# Fitting a minibinder to GTP pyrophosphokinase

The target is a GTP pyrophosphokinase from Gammaproteobacteria, or possibly a single domain of it. The binding site spans a helix, neighboring strands and nearby loops.

Target sequence: MVRVTANDRSGLLRDITTILANEKVNVLGVASRSDIKQQIATIDMTIEIYNLQVLGRVLGKLNQVPDVIDARRLHGN

The starting 70-residue minibinder: SNLNAANLSRADNIMVMIFAQKAIKEGTASRERIERLMRLLEGMMKSPKLSEADKEFARRLRDRLAAMLQ

Predicted complex (target, then binder):
């Protein structure tokens, strides 16, 4: 599972979804939480990936998006 | 997934954005899948849960999918 934590701003979803759409990964599920008072969005994505190099590239690109605070792999399920 | 165009959650909107962009990029999605994605995007264009910029992005994706059916 990949978690993106970001300052919620106009165009954030476009930027994040474009990265996921351009990579050869299967997105199996999404969960999103927004804290309107703090203007922070958390987006958890369940991704089927066949190698760690693809995962690393996806995380690297997500971390370069303006207003993304952090994008990381979550260990576990 | 079994998404309904009437009342998409924020997570559903993110999924639709991803799937629509993949369908446009791949160019091989079935007519039925394209039409369903277009209906979901049309619901997004009316959603109070999206900013005006995200609604405009949904409109552009919907238009690109519609062009694929021509």
């Amino acid at each position: 599972m990949v978690r993106v934590t970001a300052n919620d701003r106009s165009g954030l979803l476009r930027d994040i979804t474009t990265i996921l759409a351009n990579e050869k990964v299967n997105v199996l599920g999404v969960a999103s939480r927004s804290d309107i008072k703090q203007q922070i969005a958390t987006i958890d994505m369940t991704i089927e990936i066949y190698n760690l190099q693809v995962l690393g590239r996806v995380l690297g690109k997500l971390n370069q998006v303006p207003d993304v605070i952090d994008a990381r792999r979550l260990h576990g399920n | 997934s079994n998404l309904n165009a009437a009342n998409l959650s924020r997570a559903d909107n993110i999924m639709v954005m991803i799937f629509a962009q993949k369908a446009i990029k791949e160019g091989t999605a079935s007519r039925e899948r394209i039409e369903r994605l277009m209906r979901l995007l049309e619901g997004m264009m009316k959603s109070p849960k999206l900013s005006e910029a995200d609604k405009e992005f949904a409109r552009r994706l919907r238009d690109r999918l519609a062009a694929m059916l021509q």

The binder's first helix supplies most of the starting interface. Its Ala11, Ile14, Met15, Met17 and Ile18 cover a largely hydrophobic patch that includes target Leu13, Leu20, Val27, Val30 and Ile43. Binder Arg10 makes polar contacts at one end, as do Gln21, Lys22 and Lys25 at the other, while Phe57 reaches over from the third helix.

All structures and binding outcomes here are computed predictions, not measurements. Each candidate is built on the best design so far, called the reference, and compared with it. Substitutions always refer to the binder.

## The first helix and its polar flanks

Swap in Ile18→Tyr and the binder ends up with weaker predicted binding. Isoleucine rests against target Thr17, Leu20 and Val27. Tyrosine trades Thr17 for target Ala21 and hydrogen-bonds to the backbone of target Val25 and Val27. However, binder Ala11 loses target Ala31, and binder Lys22 loses its bond to target Glu23, suggesting that the larger ring disturbs its neighbors.

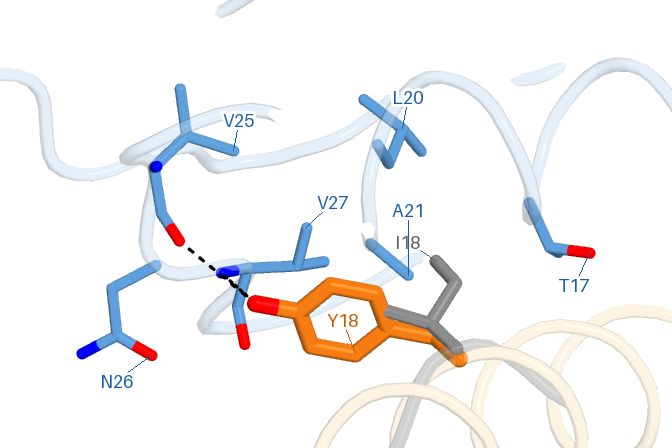
Ile18→Tyr, with the old side chain in gray, the new one in orange, and target residues including Thr17, Leu20, Val25 and Val27 in blue. Only one of the repeated predictions is pictured each time, with dashes for its possible hydrogen bonds; the description keeps to bonds found in a majority of the models.

Basically, Arg10→Gln + Met17→Arg + Phe19→His pushes predicted binding far downward. No reliable bound arrangement emerges. Glutamine lacks the charge for Arg10's salt bridge to target Asp8, and arginine puts a charge where Met17 meets target Leu13 and Thr17. Phe19 only grazes target Val27, but the three effects cannot be separated.

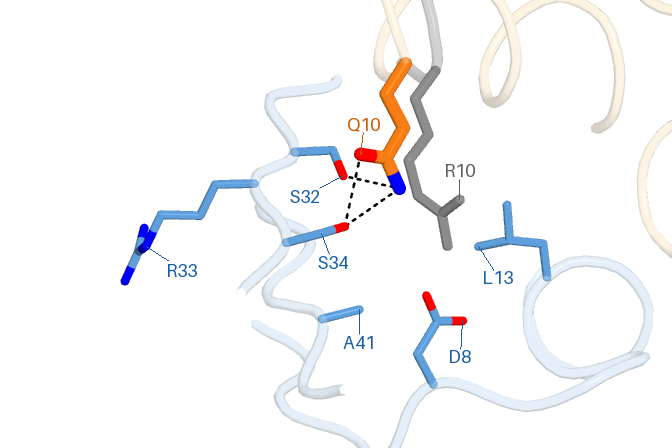
Arg10→Gln near target Asp8, Ser32 and Ser34.

Benchmarked against the reference, Gln21→Ser ranks lower for predicted binding. Glutamine hydrogen-bonds to Thr17 and Thr18 on the target helix and leans on target Ala21. Serine is also polar but apparently too short: both bonds vanish, leaving a faint touch on that alanine.

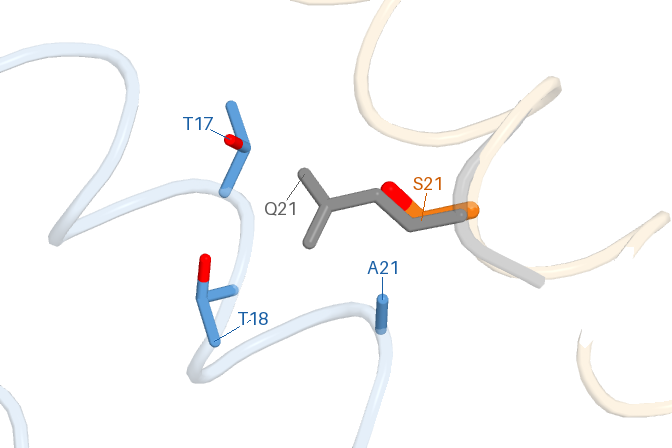
Gln21→Ser beside target Thr17, Thr18 and Ala21.

With Arg10→Met + Gln21→Arg + Asp54→Asn, modeled binding suffers badly. Methionine cannot pair with target Asp8, and arginine changes the size and charge of the group facing the target threonines. Asp54, on the third helix, only brushes target Gly11, Leu13 and Arg14 in this reference. The candidate's placement is too uncertain to show which change matters.

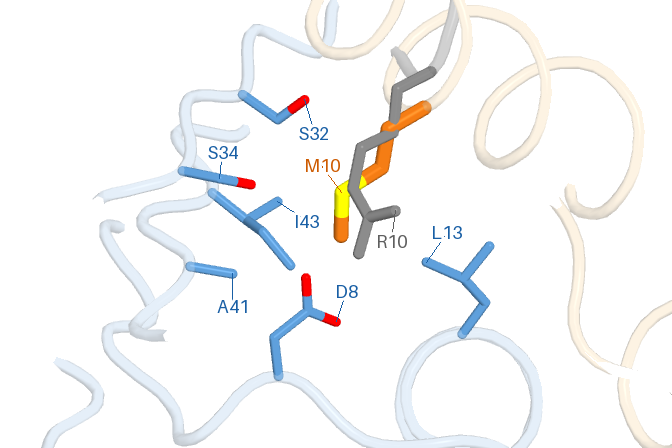
Arg10→Met with target Asp8, Leu13, Ser32 and Ser34.

The affinity of Ile14→Tyr + Met17→Gln + Gln21→Thr is estimated to be far below that of the reference. Ile14 normally nestles among target Leu13, Val30 and Ile43. Tyrosine may crowd that space, while glutamine makes position 17 more polar and threonine shortens position 21. There is no dependable complex to check these ideas against.

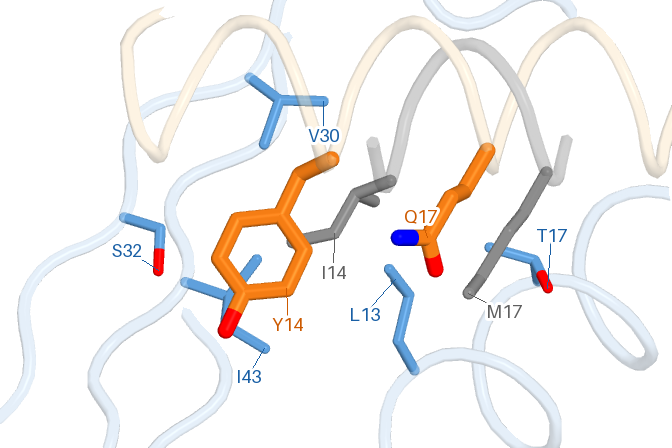
Ile14→Tyr and Met17→Gln among target Leu13, Thr17, Val30 and Ile43.

Swap in Gln21→Leu and the result is a much weaker predicted binder. Leucine still contacts target Thr17, Thr18 and Ala21, but its side chain cannot hydrogen-bond. Together with the serine result, this suggests that the position needs both reach and a polar tip.

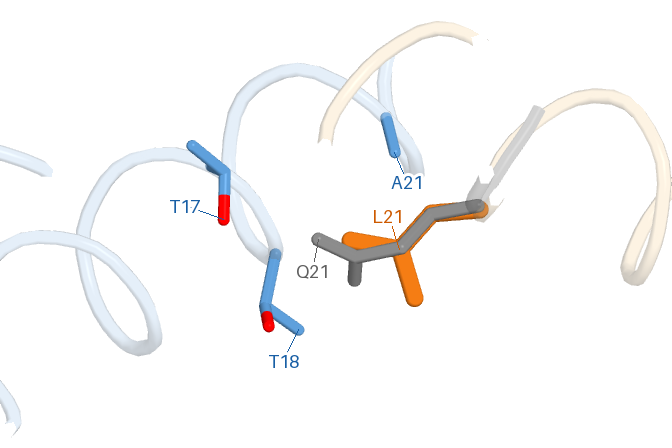
Gln21→Leu against target Thr17, Thr18 and Ala21.

Arg10→Lys + Ala11→Val + Gln21→Asn pushes computed binding sharply downward. These changes look conservative, yet they yield no convincing complex. Lysine and asparagine shorten side chains that bond to the target, and valine adds bulk where Ala11 meets target Val30 and Ala31. Any of them could contribute.

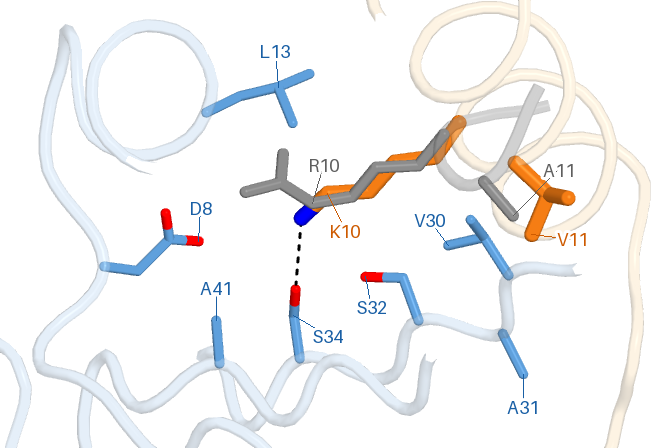
Arg10→Lys and Ala11→Val near target Asp8, Val30, Ala31 and Ser32.

## Along the target helix

Compared with the reference, Phe57→Tyr ranks lower for expected binding. Both rings lie against target Arg14, as aromatic rings often do with arginine. The contacts do not explain the cost of the added hydroxyl.

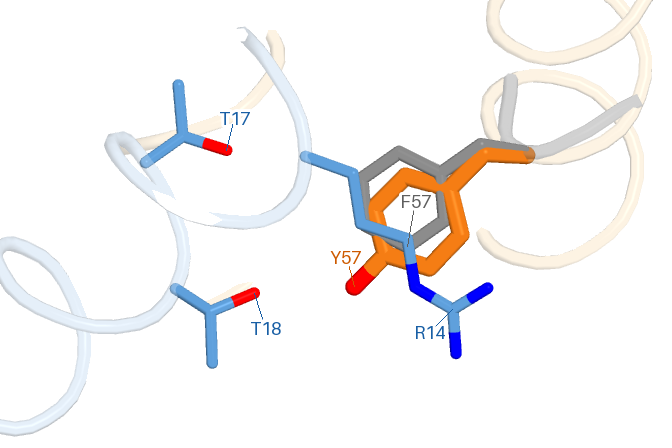
Phe57→Tyr beside target Arg14, Thr17 and Thr18.

As for Lys22→Ala, predicted binding suffers greatly. Lysine lies across target Ala21 and hydrogen-bonds to the backbone of target Glu23 and Val25, just past the helix. Alanine barely reaches the target, and binder Lys25 also loses its bond to target Asn22. A long, positive side chain probably suits the exposed carbonyls near this helix end.

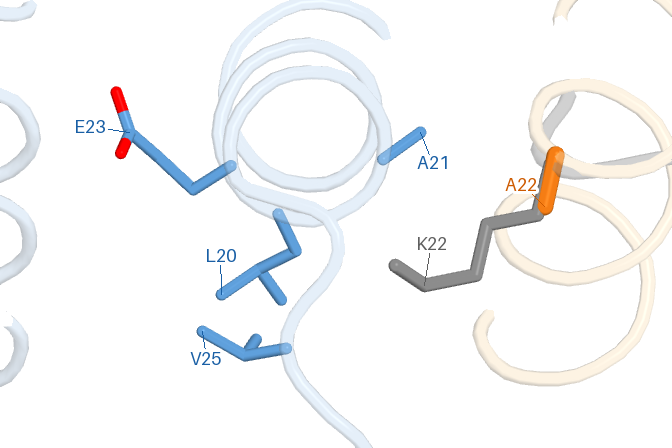
Lys22→Ala with target Ala21, Glu23 and Val25.

For Ile14→Trp + Gln21→Phe + Lys22→Arg, estimated affinity is far lower than the reference's. The binder cannot be placed with confidence. Tryptophan may overfill the space by target Leu13 and Val30, phenylalanine cannot reproduce Gln21's hydrogen bonds, and arginine may meet the target backbone differently from lysine.

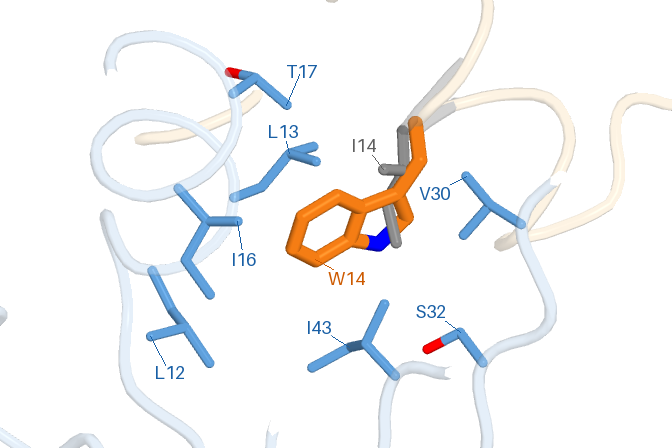
Ile14→Trp among target Leu13, Val30 and Ile43.

## The target loop and the hydrophobic patch

Swap in Ala53→Gly and the binder is predicted to bind more strongly. Alanine, on the third helix, only skims Ser10 in a target loop, whereas glycine hydrogen-bonds to it through its backbone. Binder Asp54 gains a bond to the backbone of target Leu13, and binder Met15 picks up target Val27. Removing the methyl group plausibly lets the helix settle closer. This candidate becomes the reference.

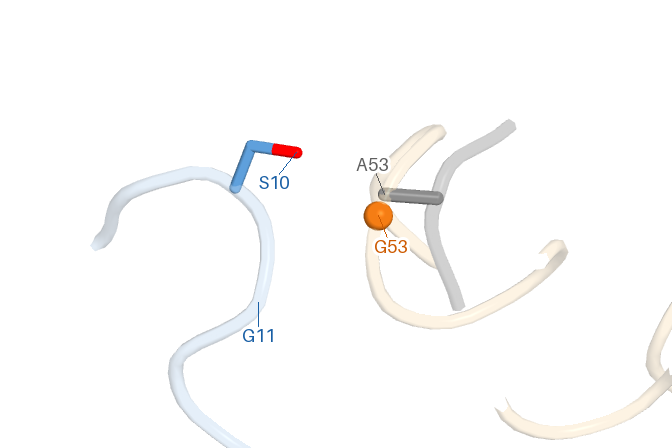
Ala53→Gly next to target Ser10 and Gly11.

Ile14→Met + Gln21→Glu + Lys22→Arg drives modeled binding steeply downward. Methionine replaces a branched side chain in the hydrophobic patch with a flexible one, glutamate removes the hydrogen-bond donor facing the target threonines, and arginine reshapes the charged tip at position 22. Without a trustworthy structure, these remain possible causes only.

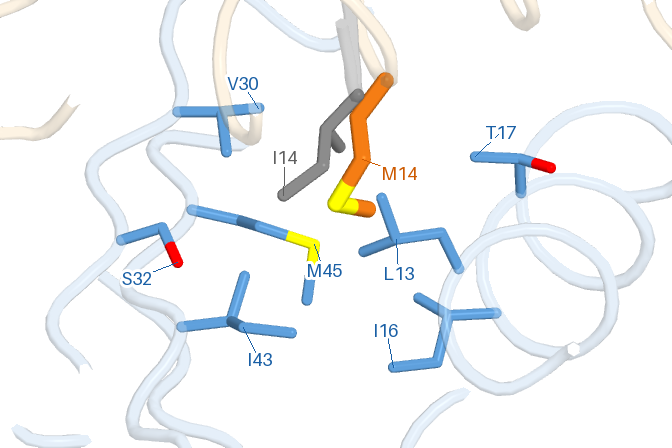
Ile14→Met among target Leu13, Val30, Ile43 and Met45.

Set against the reference, Met17→Leu ranks lower for predicted binding. Methionine touches target Leu13 and Thr17, but leucine keeps only Thr17. Binder Met15 loses target Val27, and binder Ser51 and Gly53 lose their bonds to target Gly11 and Ser10, respectively. In this setting, the shorter, branched side chain may shift how the binder sits.

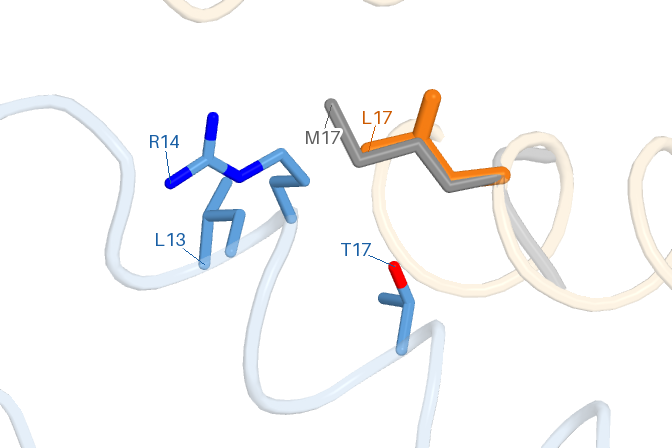
Met17→Leu beside target Leu13, Arg14 and Thr17.

## The two ends of the site

With Phe57→Trp, computed binding suffers. Tryptophan keeps phenylalanine's contact with target Arg14 and finds no new partner. As with tyrosine, the contacts offer no clear reason for the drop.

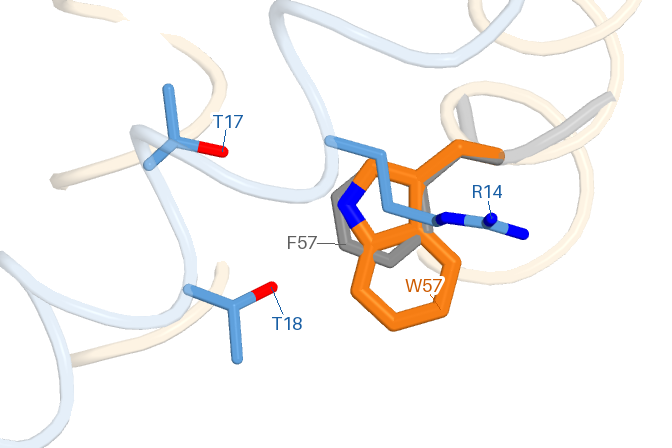
Phe57→Trp beside target Arg14, Thr17 and Thr18.

The Lys25→Trp candidate's affinity is estimated to be lower than the reference's. A hydrogen bond to the backbone of target Asn22 gives way to packing against target Lys24. Binder Ile18 also loses target Leu20, and binder Lys22 loses its bond to target Glu23, so the bulky ring seems to unsettle this end of the helix.

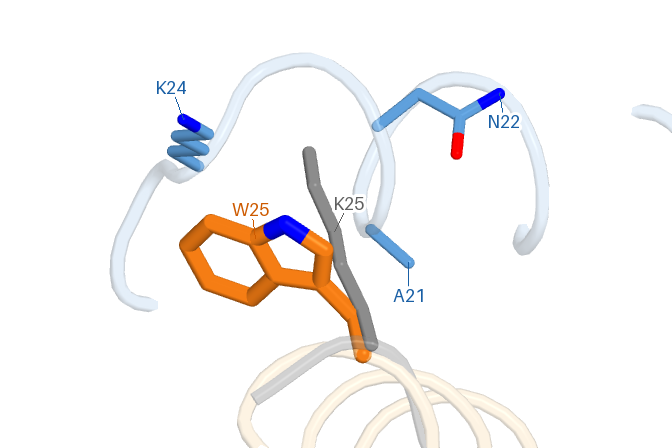
Lys25→Trp near target Ala21, Asn22 and Lys24.

Swap in Asp54→Asn and expected binding ends up far weaker. In the reference, aspartate sits against target Gly11 and Leu13 and hydrogen-bonds to the backbone of Leu13 and Arg14. The target helix begins here, and a helix's free backbone NH groups typically welcome a negative charge. Asparagine is similar in size but neutral and gives no reliable complex, which points to the carboxylate as the important feature.

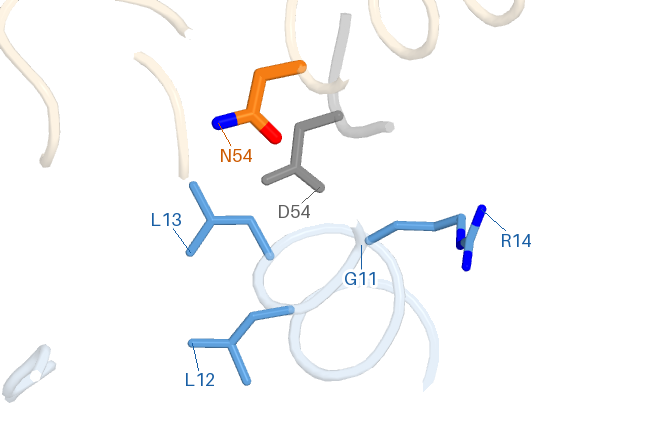
Asp54→Asn with target Gly11, Leu12, Leu13 and Arg14.

Basically, Arg10→Lys + Gln21→Asp + Gly53→Ser sends predicted binding a long way down. The bound geometry is unresolved. Lysine may pair less well with target Asp8, aspartate may fall short of the target threonines, and serine restores a side chain where glycine approaches target Ser10.

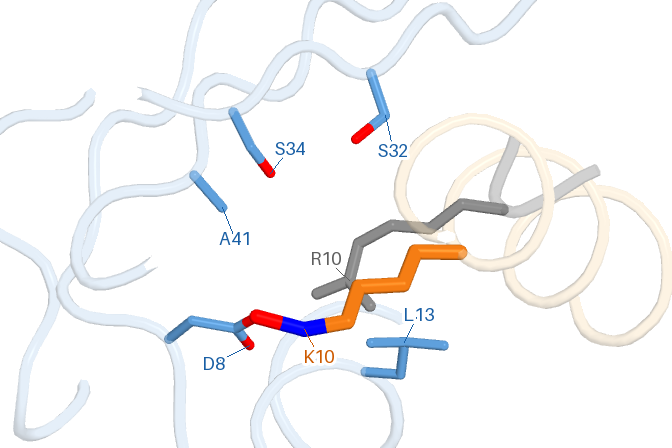
Arg10→Lys near target Asp8, Leu13 and Ser32.

## The face of the first helix

Benchmarked against the reference, Asn13→Ser + Met17→Leu + Gly43→Ala ranks higher for predicted binding. Binder positions 13 and 43, on the first and second helices, make no lasting target contact before or after. Here Leu17 holds both of methionine's partners, target Leu13 and Thr17, which it does not manage as a lone substitution.

Its companions may therefore help indirectly, perhaps because alanine stabilizes a helix better than glycine, though no single change can take the credit. All three carry forward into the new reference.

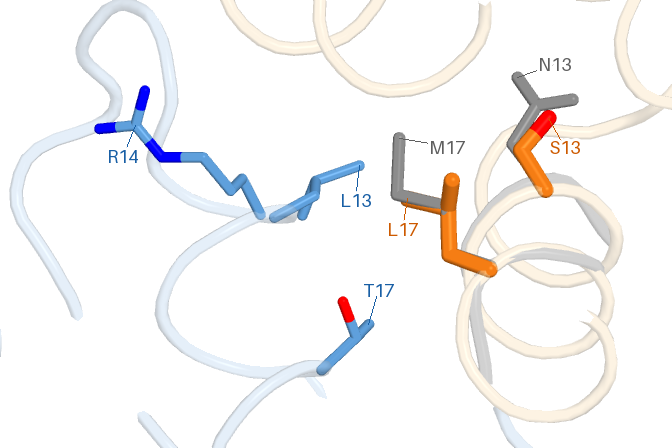
Met17→Leu and Asn13→Ser with target Leu13, Arg14 and Thr17.

In the case of Ile18→Gln + Gln21→Leu + Lys22→Ala, modeled binding suffers heavily. Gln18 keeps isoleucine's partners and adds a bond to the backbone of target Thr17. But Leu21 cannot bond to the target threonines, and Ala22 makes no steady contact. Binder Lys25 also loses target Asn22, and binder Arg10 loses target Leu13 and Ser32. The new bond apparently cannot offset these losses.

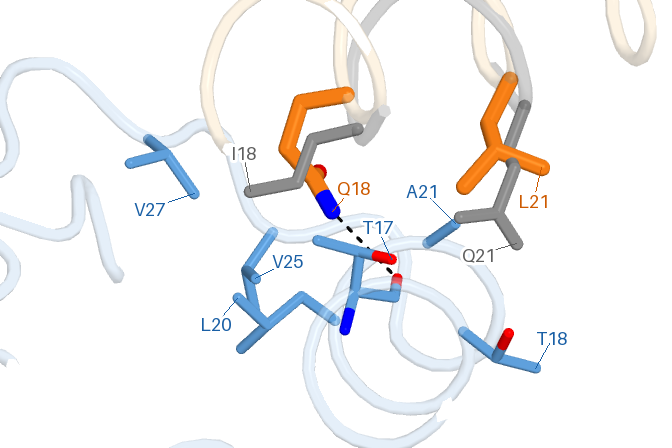
Ile18→Gln and Gln21→Leu among target Thr17, Thr18, Leu20, Ala21 and Val27.

## The whole interface

The best design carries Asn13→Ser + Met17→Leu + Gly43→Ala + Ala53→Gly. It is predicted to bind far better than the starting design, and its interface is modeled with confidence.

Final sequence: SNLNAANLSRADSIMVLIFAQKAIKEGTASRERIERLMRLLEAMMKSPKLSEGDKEFARRLRDRLAAMLQ

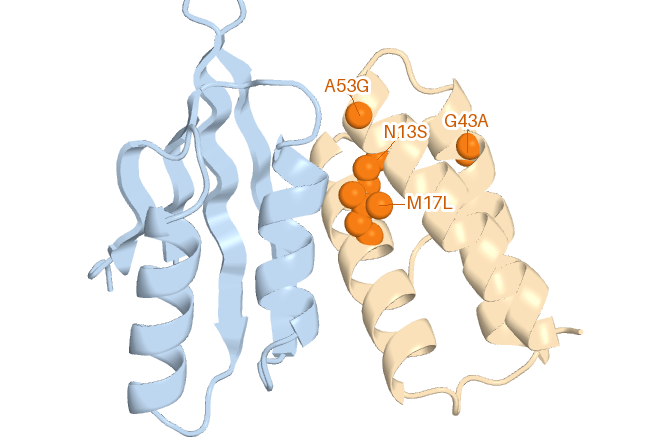
The final complex, with the target in pale blue, the binder in pale orange and side chains that differ from the start as orange spheres.

The predictions favor a compact hydrophobic center, with binder Ala11, Ile14, Met15 and Ile18 covering the patch between the target's helix and strands. Position 17 is best served by a nonpolar side chain that reaches target Leu13, with leucine favored only alongside Ser13 and Ala43.

Around that center, they favor precise polar chemistry: Gln21's long amide for the target threonines, Lys22 and Lys25 for the backbone at one end of the target helix, and Asp54's negative charge at the other. Glycine at binder position 53 suits the target loop, and phenylalanine is the preferred ring at 57. Binder Arg10 keeps its salt bridge to target Asp8, although it is never varied alone.

The changes to avoid are larger aromatics at binder positions 18, 25 and 57, and possibly 14, along with substitutions that shorten or neutralize the polar anchors. On this target, a new contact tends not to improve predicted binding when it displaces existing hydrogen bonds.